A minibinder and its variants against a Myb-like domain-containing protein

The starting design was a 68-residue minibinder that laid two helices against its target, a Myb-like domain-containing protein, possibly represented here by just one domain. All structures and effects on binding described below were computed, and none was measured.

Target sequence: MGIVRRWSPDEDEKLRELARAGKNALEISNELTRSASAVRRRAEVLSVLIMAKAFRARPSHVATHLERVAIDAIRNRRPFPAGVGPSTIAGMIEKGWIVPEMGRRYNVTDAGVEAVRRKIPSG

Starting design: SSPEARRELEDAQREFALYGYLLYLLGQKMQAKGLTGDPNLQRIYAILKENFLEARRELEEARRRAAQ

A model of the two together, with the target as the first chain:
């Protein structure tokens, strides 16, 4: 293809929504039918944060009980219970399940929601 | 000091410790992976740093109130 396709306002908004949901460039590229390079480039133009490789969400990851408690607290706008410590929070940031925000707040990504919907294996 | 002031101090201490260790863990991971120049991770680190400074200020205030 010799001509680069312009980004429409609808595509830009979808990029923002997917990035806010914690999707990485490959996942966004698949949803928008754009290359991962095009997605990264456009995110830079729009000043949209896409999670780095180290914080990329992994489908099929199962949240532990403590991670479920933490995500529930975030979703209900409650403080973390005392059992939720920095290692748990750092791990969820690394997995791309939550993203920190100003004011000591967090946002739960779609990957984080999926991780807590999965059943903890028995035994 | 009052029971309320003592509880507020304990909460502030917990928050301060939380954000201090988060910065340490993220900084250590970025350095270990050679990602200190990654603009996305720099932004995440900056947000956590601002949250840490907020927690530190609140701890200082809680200490002052508990000392009254």
């Amino acid at each position: 293809m010799g001509i680069v396709r312009r980004w429409s306002p609808d595509e830009d908004e979808k990029l923002r929504e997917l990035a806010r949901a914690g999707k990485n460039a490959l996942e966004i590229s698949n949803e928008l039918t754009r290359s991962a390079s095009a997605v990264r480039r456009r995110a830079e133009v729009l000043s949209v944060l896409i999670m780095a490789k180290a914080f990329r969400a992994r489908p099929s990851h199962v949240a532990t009980h403590l991670e479920r408690v933490a995500i529930d607290a975030i979703r209900n706008r409650r403080p973390f219970p005392a059992g939720v410590g920095p290692s748990t929070i750092a791990g969820m940031i690394e997995k791309g399940w939550i993203v920190p925000e100003m004011g000591r707040r967090y946002n739960v990504t779609d990957a984080g929601v999926e991780a807590v919907r999965r059943k903890i294996p028995s035994g | 000091s009052s029971p309320e002031a003592r509880r507020e101090l304990e909460d502030a201490q917990r928050e301060f410790a939380l954000y201090g260790y988060l910065l340490y863990l993220l900084g250590q991971k970025m350095q270990a992976k050679g990602l200190t120049g990654d603009p996305n991770l720099q932004r995440i680190y900056a947000i956590l740093k601002e949250n840490f400074l907020e927690a530190r200020r609140e701890l200082e205030e809680a200490r002052r109130r508990a000392a009254q």

The binder's first helix ran along a target helix, setting Leu18, Tyr21, Leu22 and Leu25 against the nonpolar patch formed by target Pro86, Ile89 and Ala90. Farther along, binder Lys29 and Lys33 formed salt bridges with target Glu94. From the second helix, binder Ile44, Ile47 and Leu48 gathered around target Pro100, while binder Asn51 hydrogen-bonded to the nearby target backbone. Target Arg104, in a loop, paired with binder Glu15, Glu54 and Glu58.

L18V, in the first helix, left predicted affinity about the same. Leucine had rested against target Pro86 and Ile89, whereas the shorter valine only grazed Pro86. The binder also shifted, losing contacts from its Leu26 to target Phe55 and from its Leu41 to target Ala52. The contacts did not explain why these losses were tolerated, and the starting design was retained.

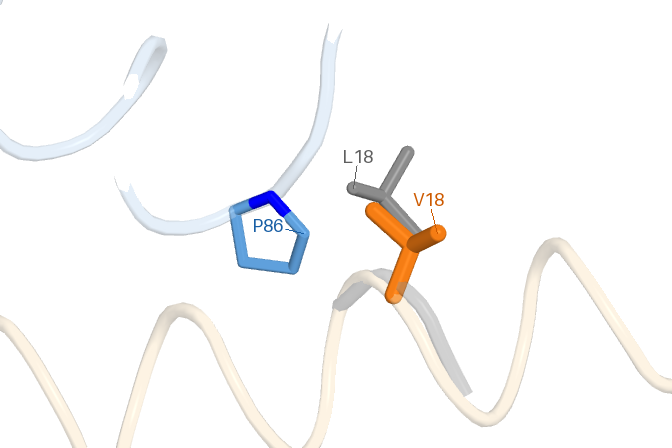
L18V beside target Pro86, with the old binder overlaid on the new pose; close-ups show the old side chain in gray, the new one in orange and target residues in blue. The close-ups each come from a single predicted structure, whose polar contacts are dashed; the text follows the consensus of the predictions, so the two can differ.

E15W was predicted to weaken binding. Glutamate had formed a salt bridge with target Arg104, but tryptophan made only glancing contact with it, and the binder moved. An aromatic ring can stack against arginine, yet here it apparently failed to replace the charge pair.

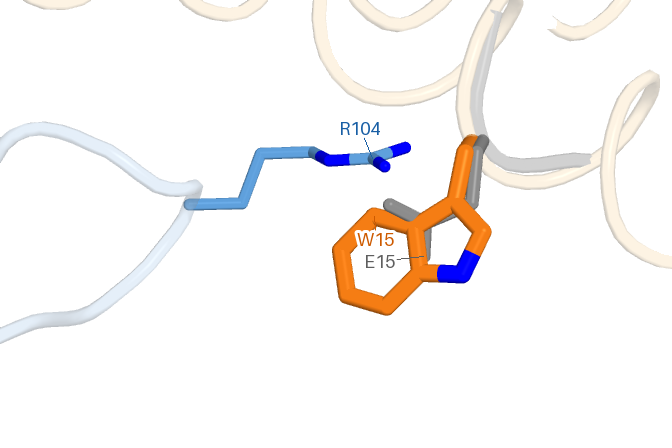
E15W near target Arg104, with the old binder overlaid on the new pose.

With K29E, predicted affinity decreased. The new glutamate still lay against target Glu94, but a salt bridge had become a close meeting of negative charges. Repulsion was the likely cause, though binder Leu41 also lost touch with target Ala52.

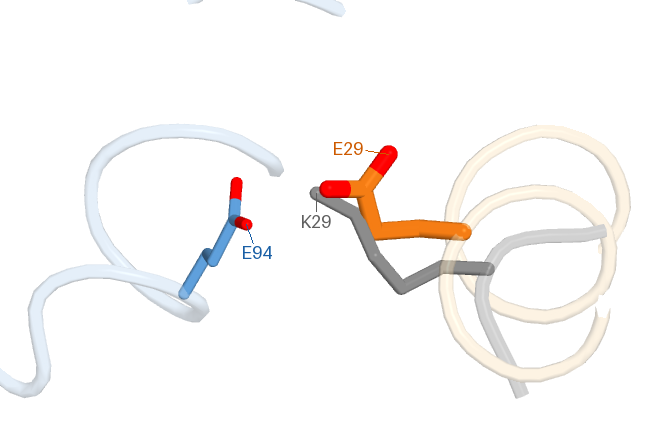
K29E beside target Glu94.

L22W made the design far less likely to bind, by the model. Leucine had fitted against target Ile89 and Ala90, and with tryptophan the binder could not be placed reliably. The large ring system may have had too little room where the helices met.

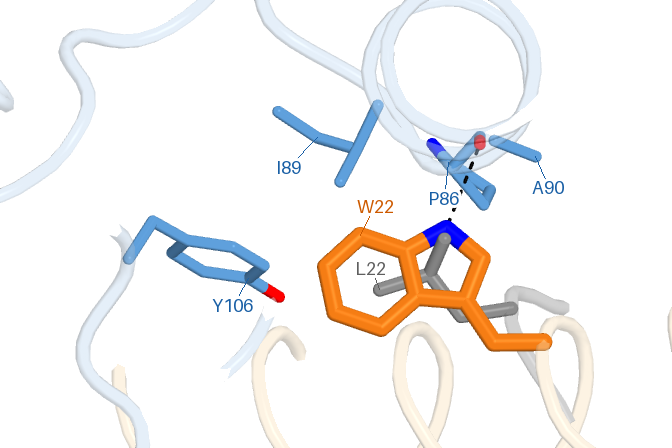
L22W with target Pro86, Ile89, Ala90 and Tyr106.

Y21E+N51Q was predicted to diminish binding. Binder position 21 kept its contact with target Pro86. Binder Asn51 had hydrogen-bonded to the backbone of target Glu101, Gly103 and Arg104; the longer glutamine kept only the Glu101 bond and reached target Tyr106, which lost its bond to binder Tyr19. The pose shifted too, and neither mutation could be blamed alone.

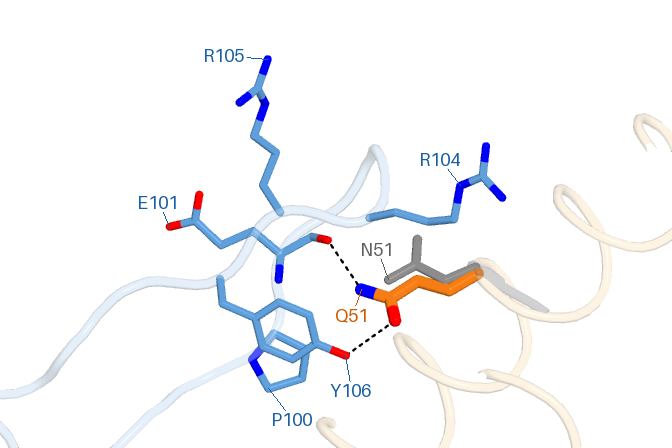
N51Q among target Glu101, Arg104 and Tyr106, with the old binder overlaid on the new pose.

Predicted affinity decreased sharply with Y19Q+L48R. Binder Tyr19 had lain against target Arg104 and hydrogen-bonded to target Tyr106, while binder Leu48 had met target Pro100. The variant had no dependable bound arrangement. Removing the aromatic ring, forcing a charge into a nonpolar contact, or both could have been responsible.

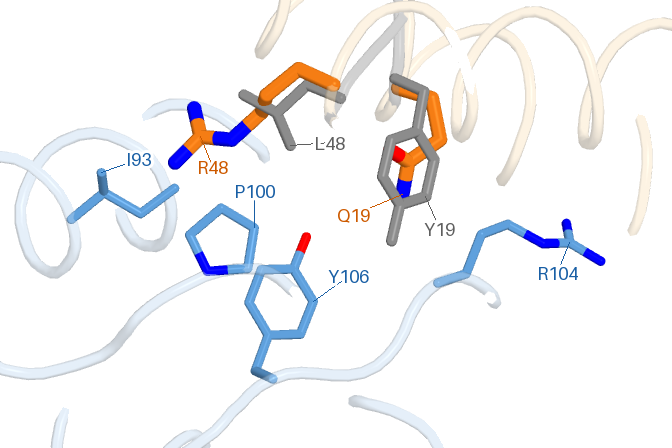
Y19Q+L48R placed on the earlier pose, with target Ile93, Pro100, Arg104 and Tyr106.

Y21T was predicted to boost binding over the starting design. Threonine touched target Pro86 just as tyrosine had, so the contacts offered no clear reason, although a compact, uncharged side chain may have sat more comfortably beside the proline. This variant became the best design so far, and Thr21 was carried forward.

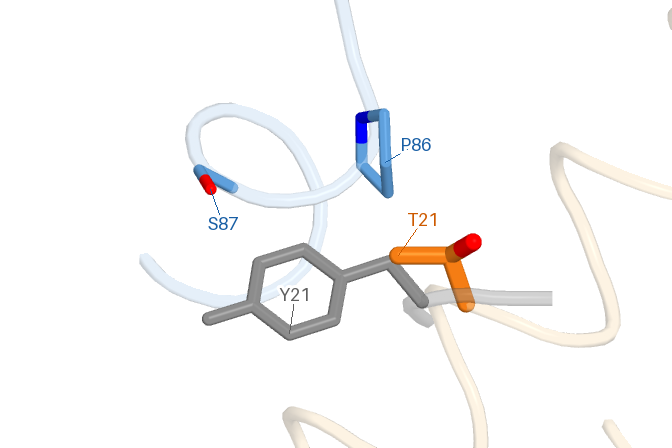
Y21T beside target Pro86 and Ser87.

N40F, in the second helix, had little effect on predicted binding. In the best design so far, asparagine hydrogen-bonded to the backbone of target Ile50 and touched Ile50 and Ala52. Phenylalanine gave up the bond and leaned on target Ile50 and Met51, perhaps an even trade of polar for nonpolar contact. Asn40 stayed.

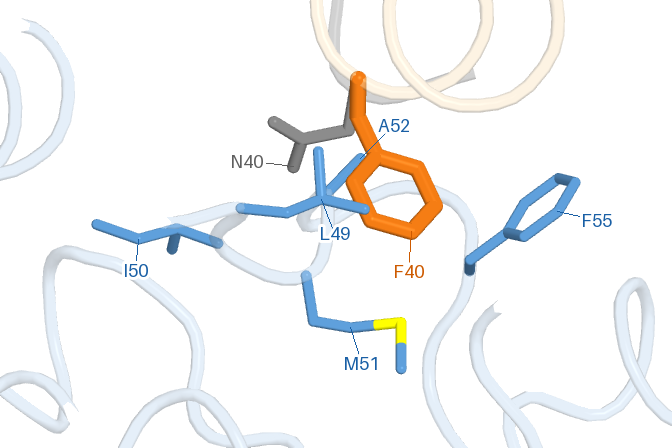
N40F with target Leu49, Ile50, Met51, Ala52 and Phe55.

The L22V+I47K variant was less likely to bind, by the model. Valine still met target Pro86 and Ile89 but fell short of Ala90, while lysine kept isoleucine's contacts with target Pro100, Glu101 and Met102. Among other rearrangements, binder Tyr19 moved its hydrogen bond from target Tyr106 to the Arg104 backbone, and binder Asn40 lost its bond to target Ile50. Looser packing at position 22 was a plausible cause, but it could not be separated from the added charge.

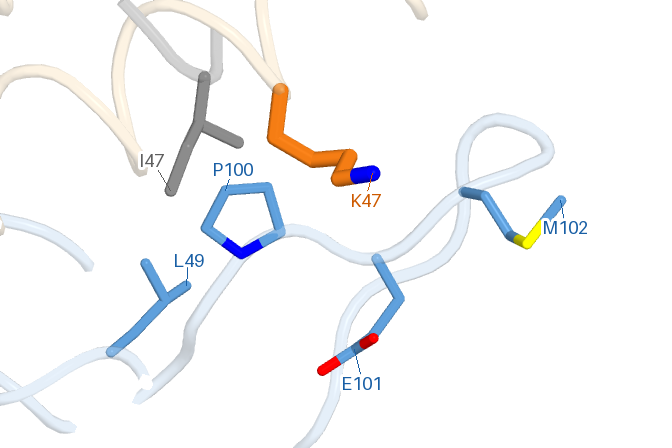
I47K with target Leu49, Pro100, Glu101 and Met102.

A55E was predicted to weaken binding greatly. The small alanine had touched target Arg104, and glutamate formed a salt bridge with it. However, the bridges from binder Glu15 to Arg104 and from binder Lys33 to target Glu94 disappeared. Another glutamate may have crowded an already acidic cluster, a reminder to weigh a new salt bridge against what it displaces.

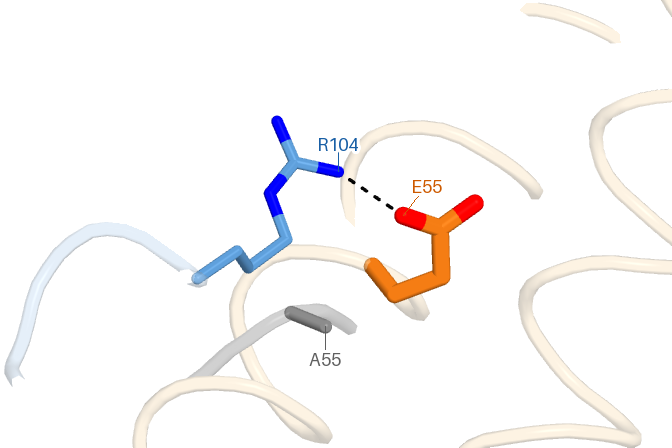
A55E beside target Arg104.

Predicted affinity increased with L18F. Phenylalanine kept leucine's contacts with target Pro86 and Ile89 and extended to the target loop residues Phe80 and Gly85. Elsewhere, binder Leu35 met target Phe55, and binder Ala55 parted from target Arg104. The ring probably filled nonpolar space that neither leucine nor valine could reach. Phe18 joined Thr21 in the best design so far.

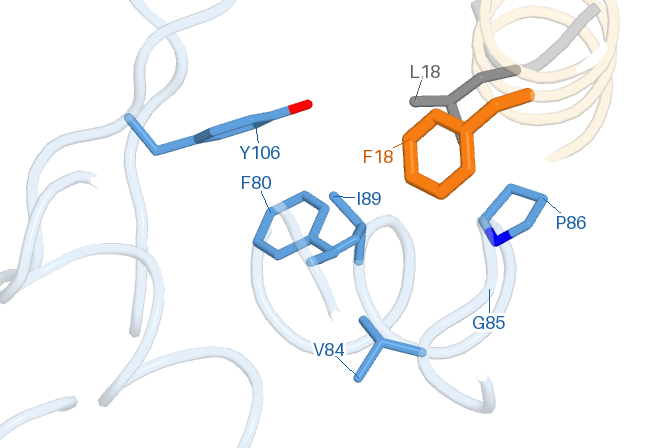
L18F among target Phe80, Val84, Gly85, Pro86, Ile89 and Tyr106.

K29N left the design about as likely to bind, by the model, and was not kept. Asparagine replaced the salt bridge to target Glu94 with a hydrogen bond and touched target Phe55 instead of Ala90, while binder Leu26 and Leu35 drew away from Phe55. Set beside K29E, this suggested that avoiding a negative charge here mattered more than keeping a positive one.

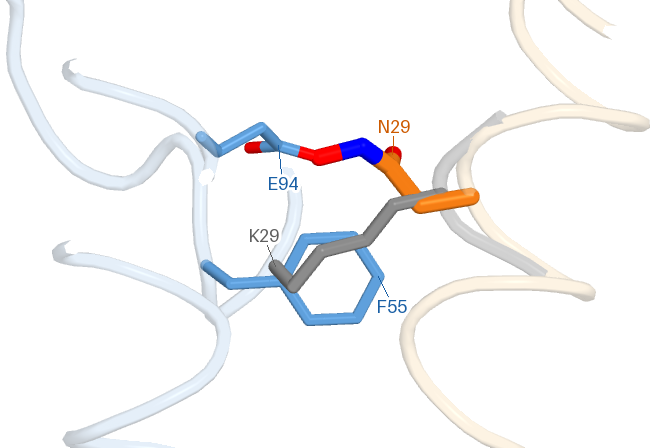
K29N near target Phe55 and Glu94, with the old binder overlaid on the new pose.

E54Q was predicted to leave binding essentially unchanged. Glutamate had lain along target Arg104 in a salt bridge, whereas neutral glutamine only brushed target Gly103 and Arg104. With binder Glu15 and Glu58 still paired to the arginine, this bridge may have been dispensable. Glu54 was retained.

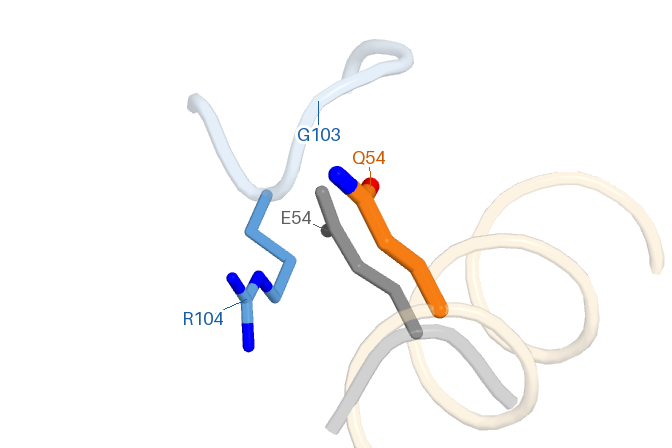
E54Q beside target Gly103 and Arg104.

With L22S+K29M, predicted affinity decreased. Leucine had covered target Pro86, Ile89 and Ala90, but the small, polar serine scarcely reached Pro86. Methionine stayed against target Glu94 without a salt bridge, and contacts with target Phe55 fell away. Since K29N had shed the same bridge without a predicted penalty, the serine was the likelier cause, though it was not tested alone.

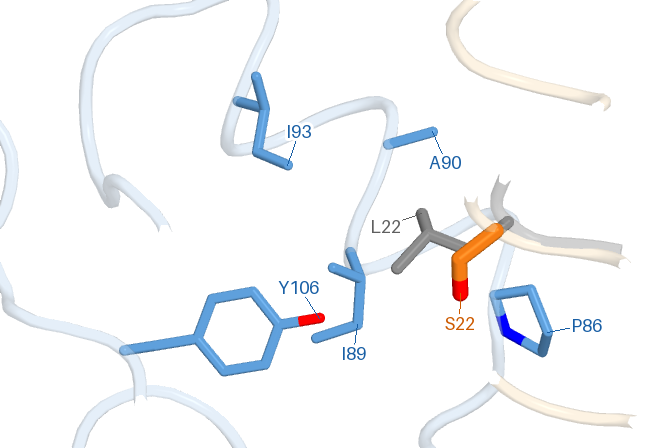
L22S with target Pro86, Ile89, Ala90, Ile93 and Tyr106.

L26W+L41A was predicted to strengthen binding. Both leucines, one on each binder helix, had touched target Phe55. Tryptophan instead settled against Ile93 and Glu94 on the target helix, and alanine made no consistent target contact. The broad ring may have extended the packing between the helices, with alanine possibly making room, but their contributions were not separated. Both mutations entered the best design so far.

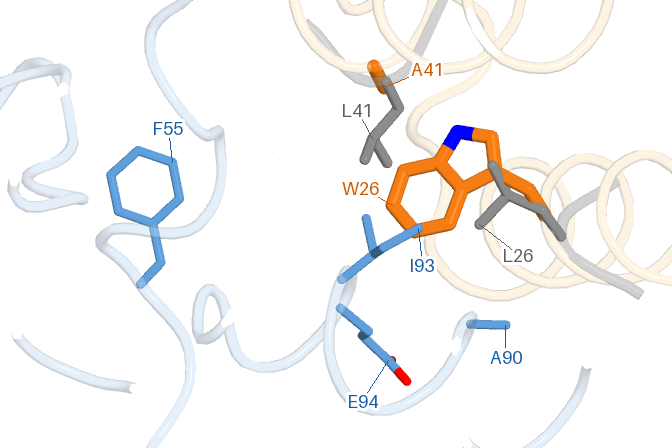
L26W+L41A with target Phe55, Ala90, Ile93 and Glu94.

Predicted affinity held roughly steady with E15Q+N51Q, and the pair was set aside. Binder Gln15 lost the salt bridge to target Arg104. Binder Gln51 again kept only the backbone bond to target Glu101 and took over the bond to target Tyr106 from binder Tyr19. The contacts did not explain this tolerance, which cautioned against blaming E15W's result on lost charge alone, or that of Y21E+N51Q on the glutamine alone.

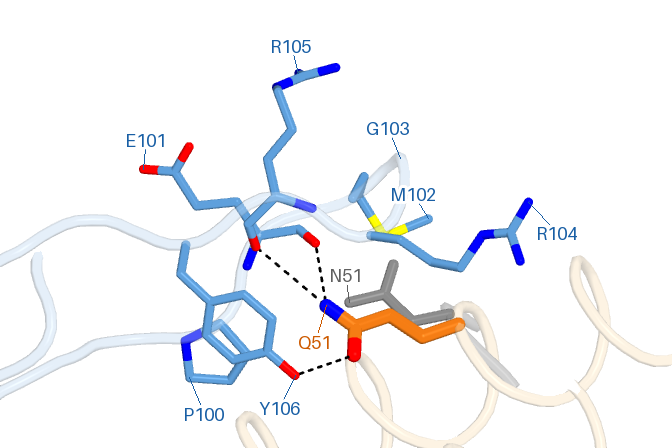
N51Q beside the target stretch from Pro100 to Tyr106.

L25V made no appreciable difference to predicted binding. Leucine had been touching target Pro86 and Ser87, and valine met Ala90 instead, about a turn along the same helix. One nonpolar contact seemed to substitute for another, and Leu25 stayed.

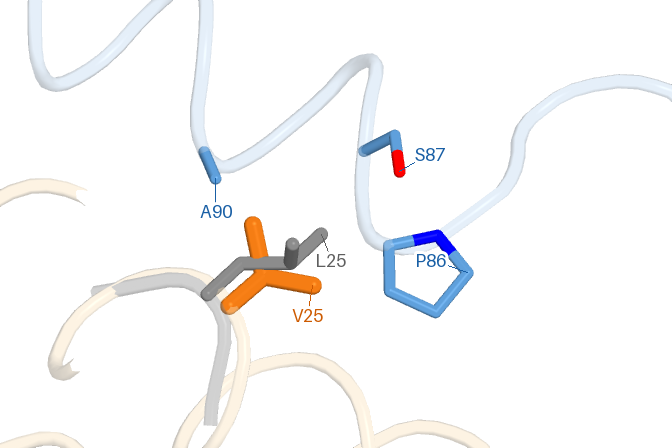
L25V with target Pro86, Ser87 and Ala90.

The K29R+K33R variant was about as likely to bind as the best design so far, by the model. Both arginines preserved the lysines' salt bridges to target Glu94, and binder Leu35 picked up a contact with target Ala54. Either positive side chain appeared to serve, and the lysines were kept.

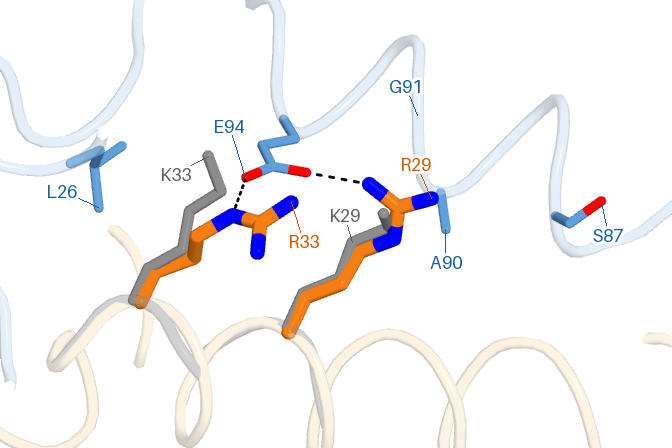
K29R+K33R near target Ser87, Ala90, Gly91 and Glu94, with the old binder overlaid on the new pose.

K29R alone also left predicted affinity about where it was. Like lysine, arginine touched target Ala90 and paired with target Glu94. This made it unlikely that the double mutation had hidden large opposing effects, and Lys29 remained.

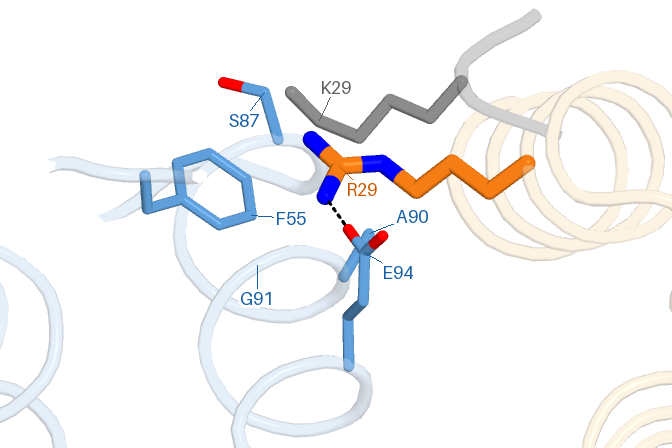
K29R with target Phe55, Ser87, Ala90, Gly91 and Glu94.

The best design overall carried L18F+Y21T+L26W+L41A. Its predicted affinity was far higher than that of the starting design, and its interface was modelled with confidence.

Final design: SSPEARRELEDAQREFAFYGTLLYLWGQKMQAKGLTGDPNAQRIYAILKENFLEARRELEEARRRAAQ

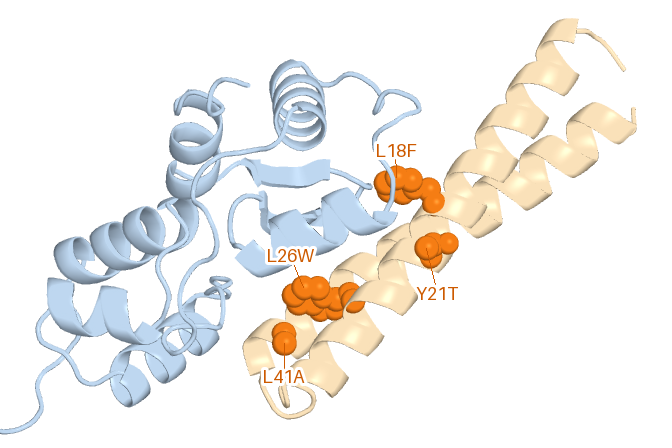
The whole final complex, with the target in pale blue, the binder in pale orange and the side chains that differ from the start as orange spheres.

Against this target, the predictions favored well-sized side chains along the target helix from Pro86 to Glu94. On the binder, that meant phenylalanine at 18 reaching target Phe80, threonine at 21, leucine at 22, and tryptophan at 26 together with alanine at 41. Position 25 accepted leucine or valine. Position 22 looked the least forgiving: tryptophan was strongly disfavored, and both double mutants with a smaller residue there had lower predicted affinity.

Around that core, the predictions favored lysine, arginine or asparagine over glutamate at binder position 29, facing target Glu94. Near target Arg104, they tolerated glutamine in place of binder Glu15 or Glu54, but argued against tryptophan at 15 and especially an extra glutamate at 55. The favored design also kept binder Tyr19 against target Arg104 and Tyr106, nonpolar residues at 44, 47 and 48 around target Pro100, and an amide at 51 bonded to the target backbone. Those positions were never changed in isolation, but variants that put a positive charge at 47 or 48 were predicted to bind more weakly, so keeping that patch nonpolar looked the safer course.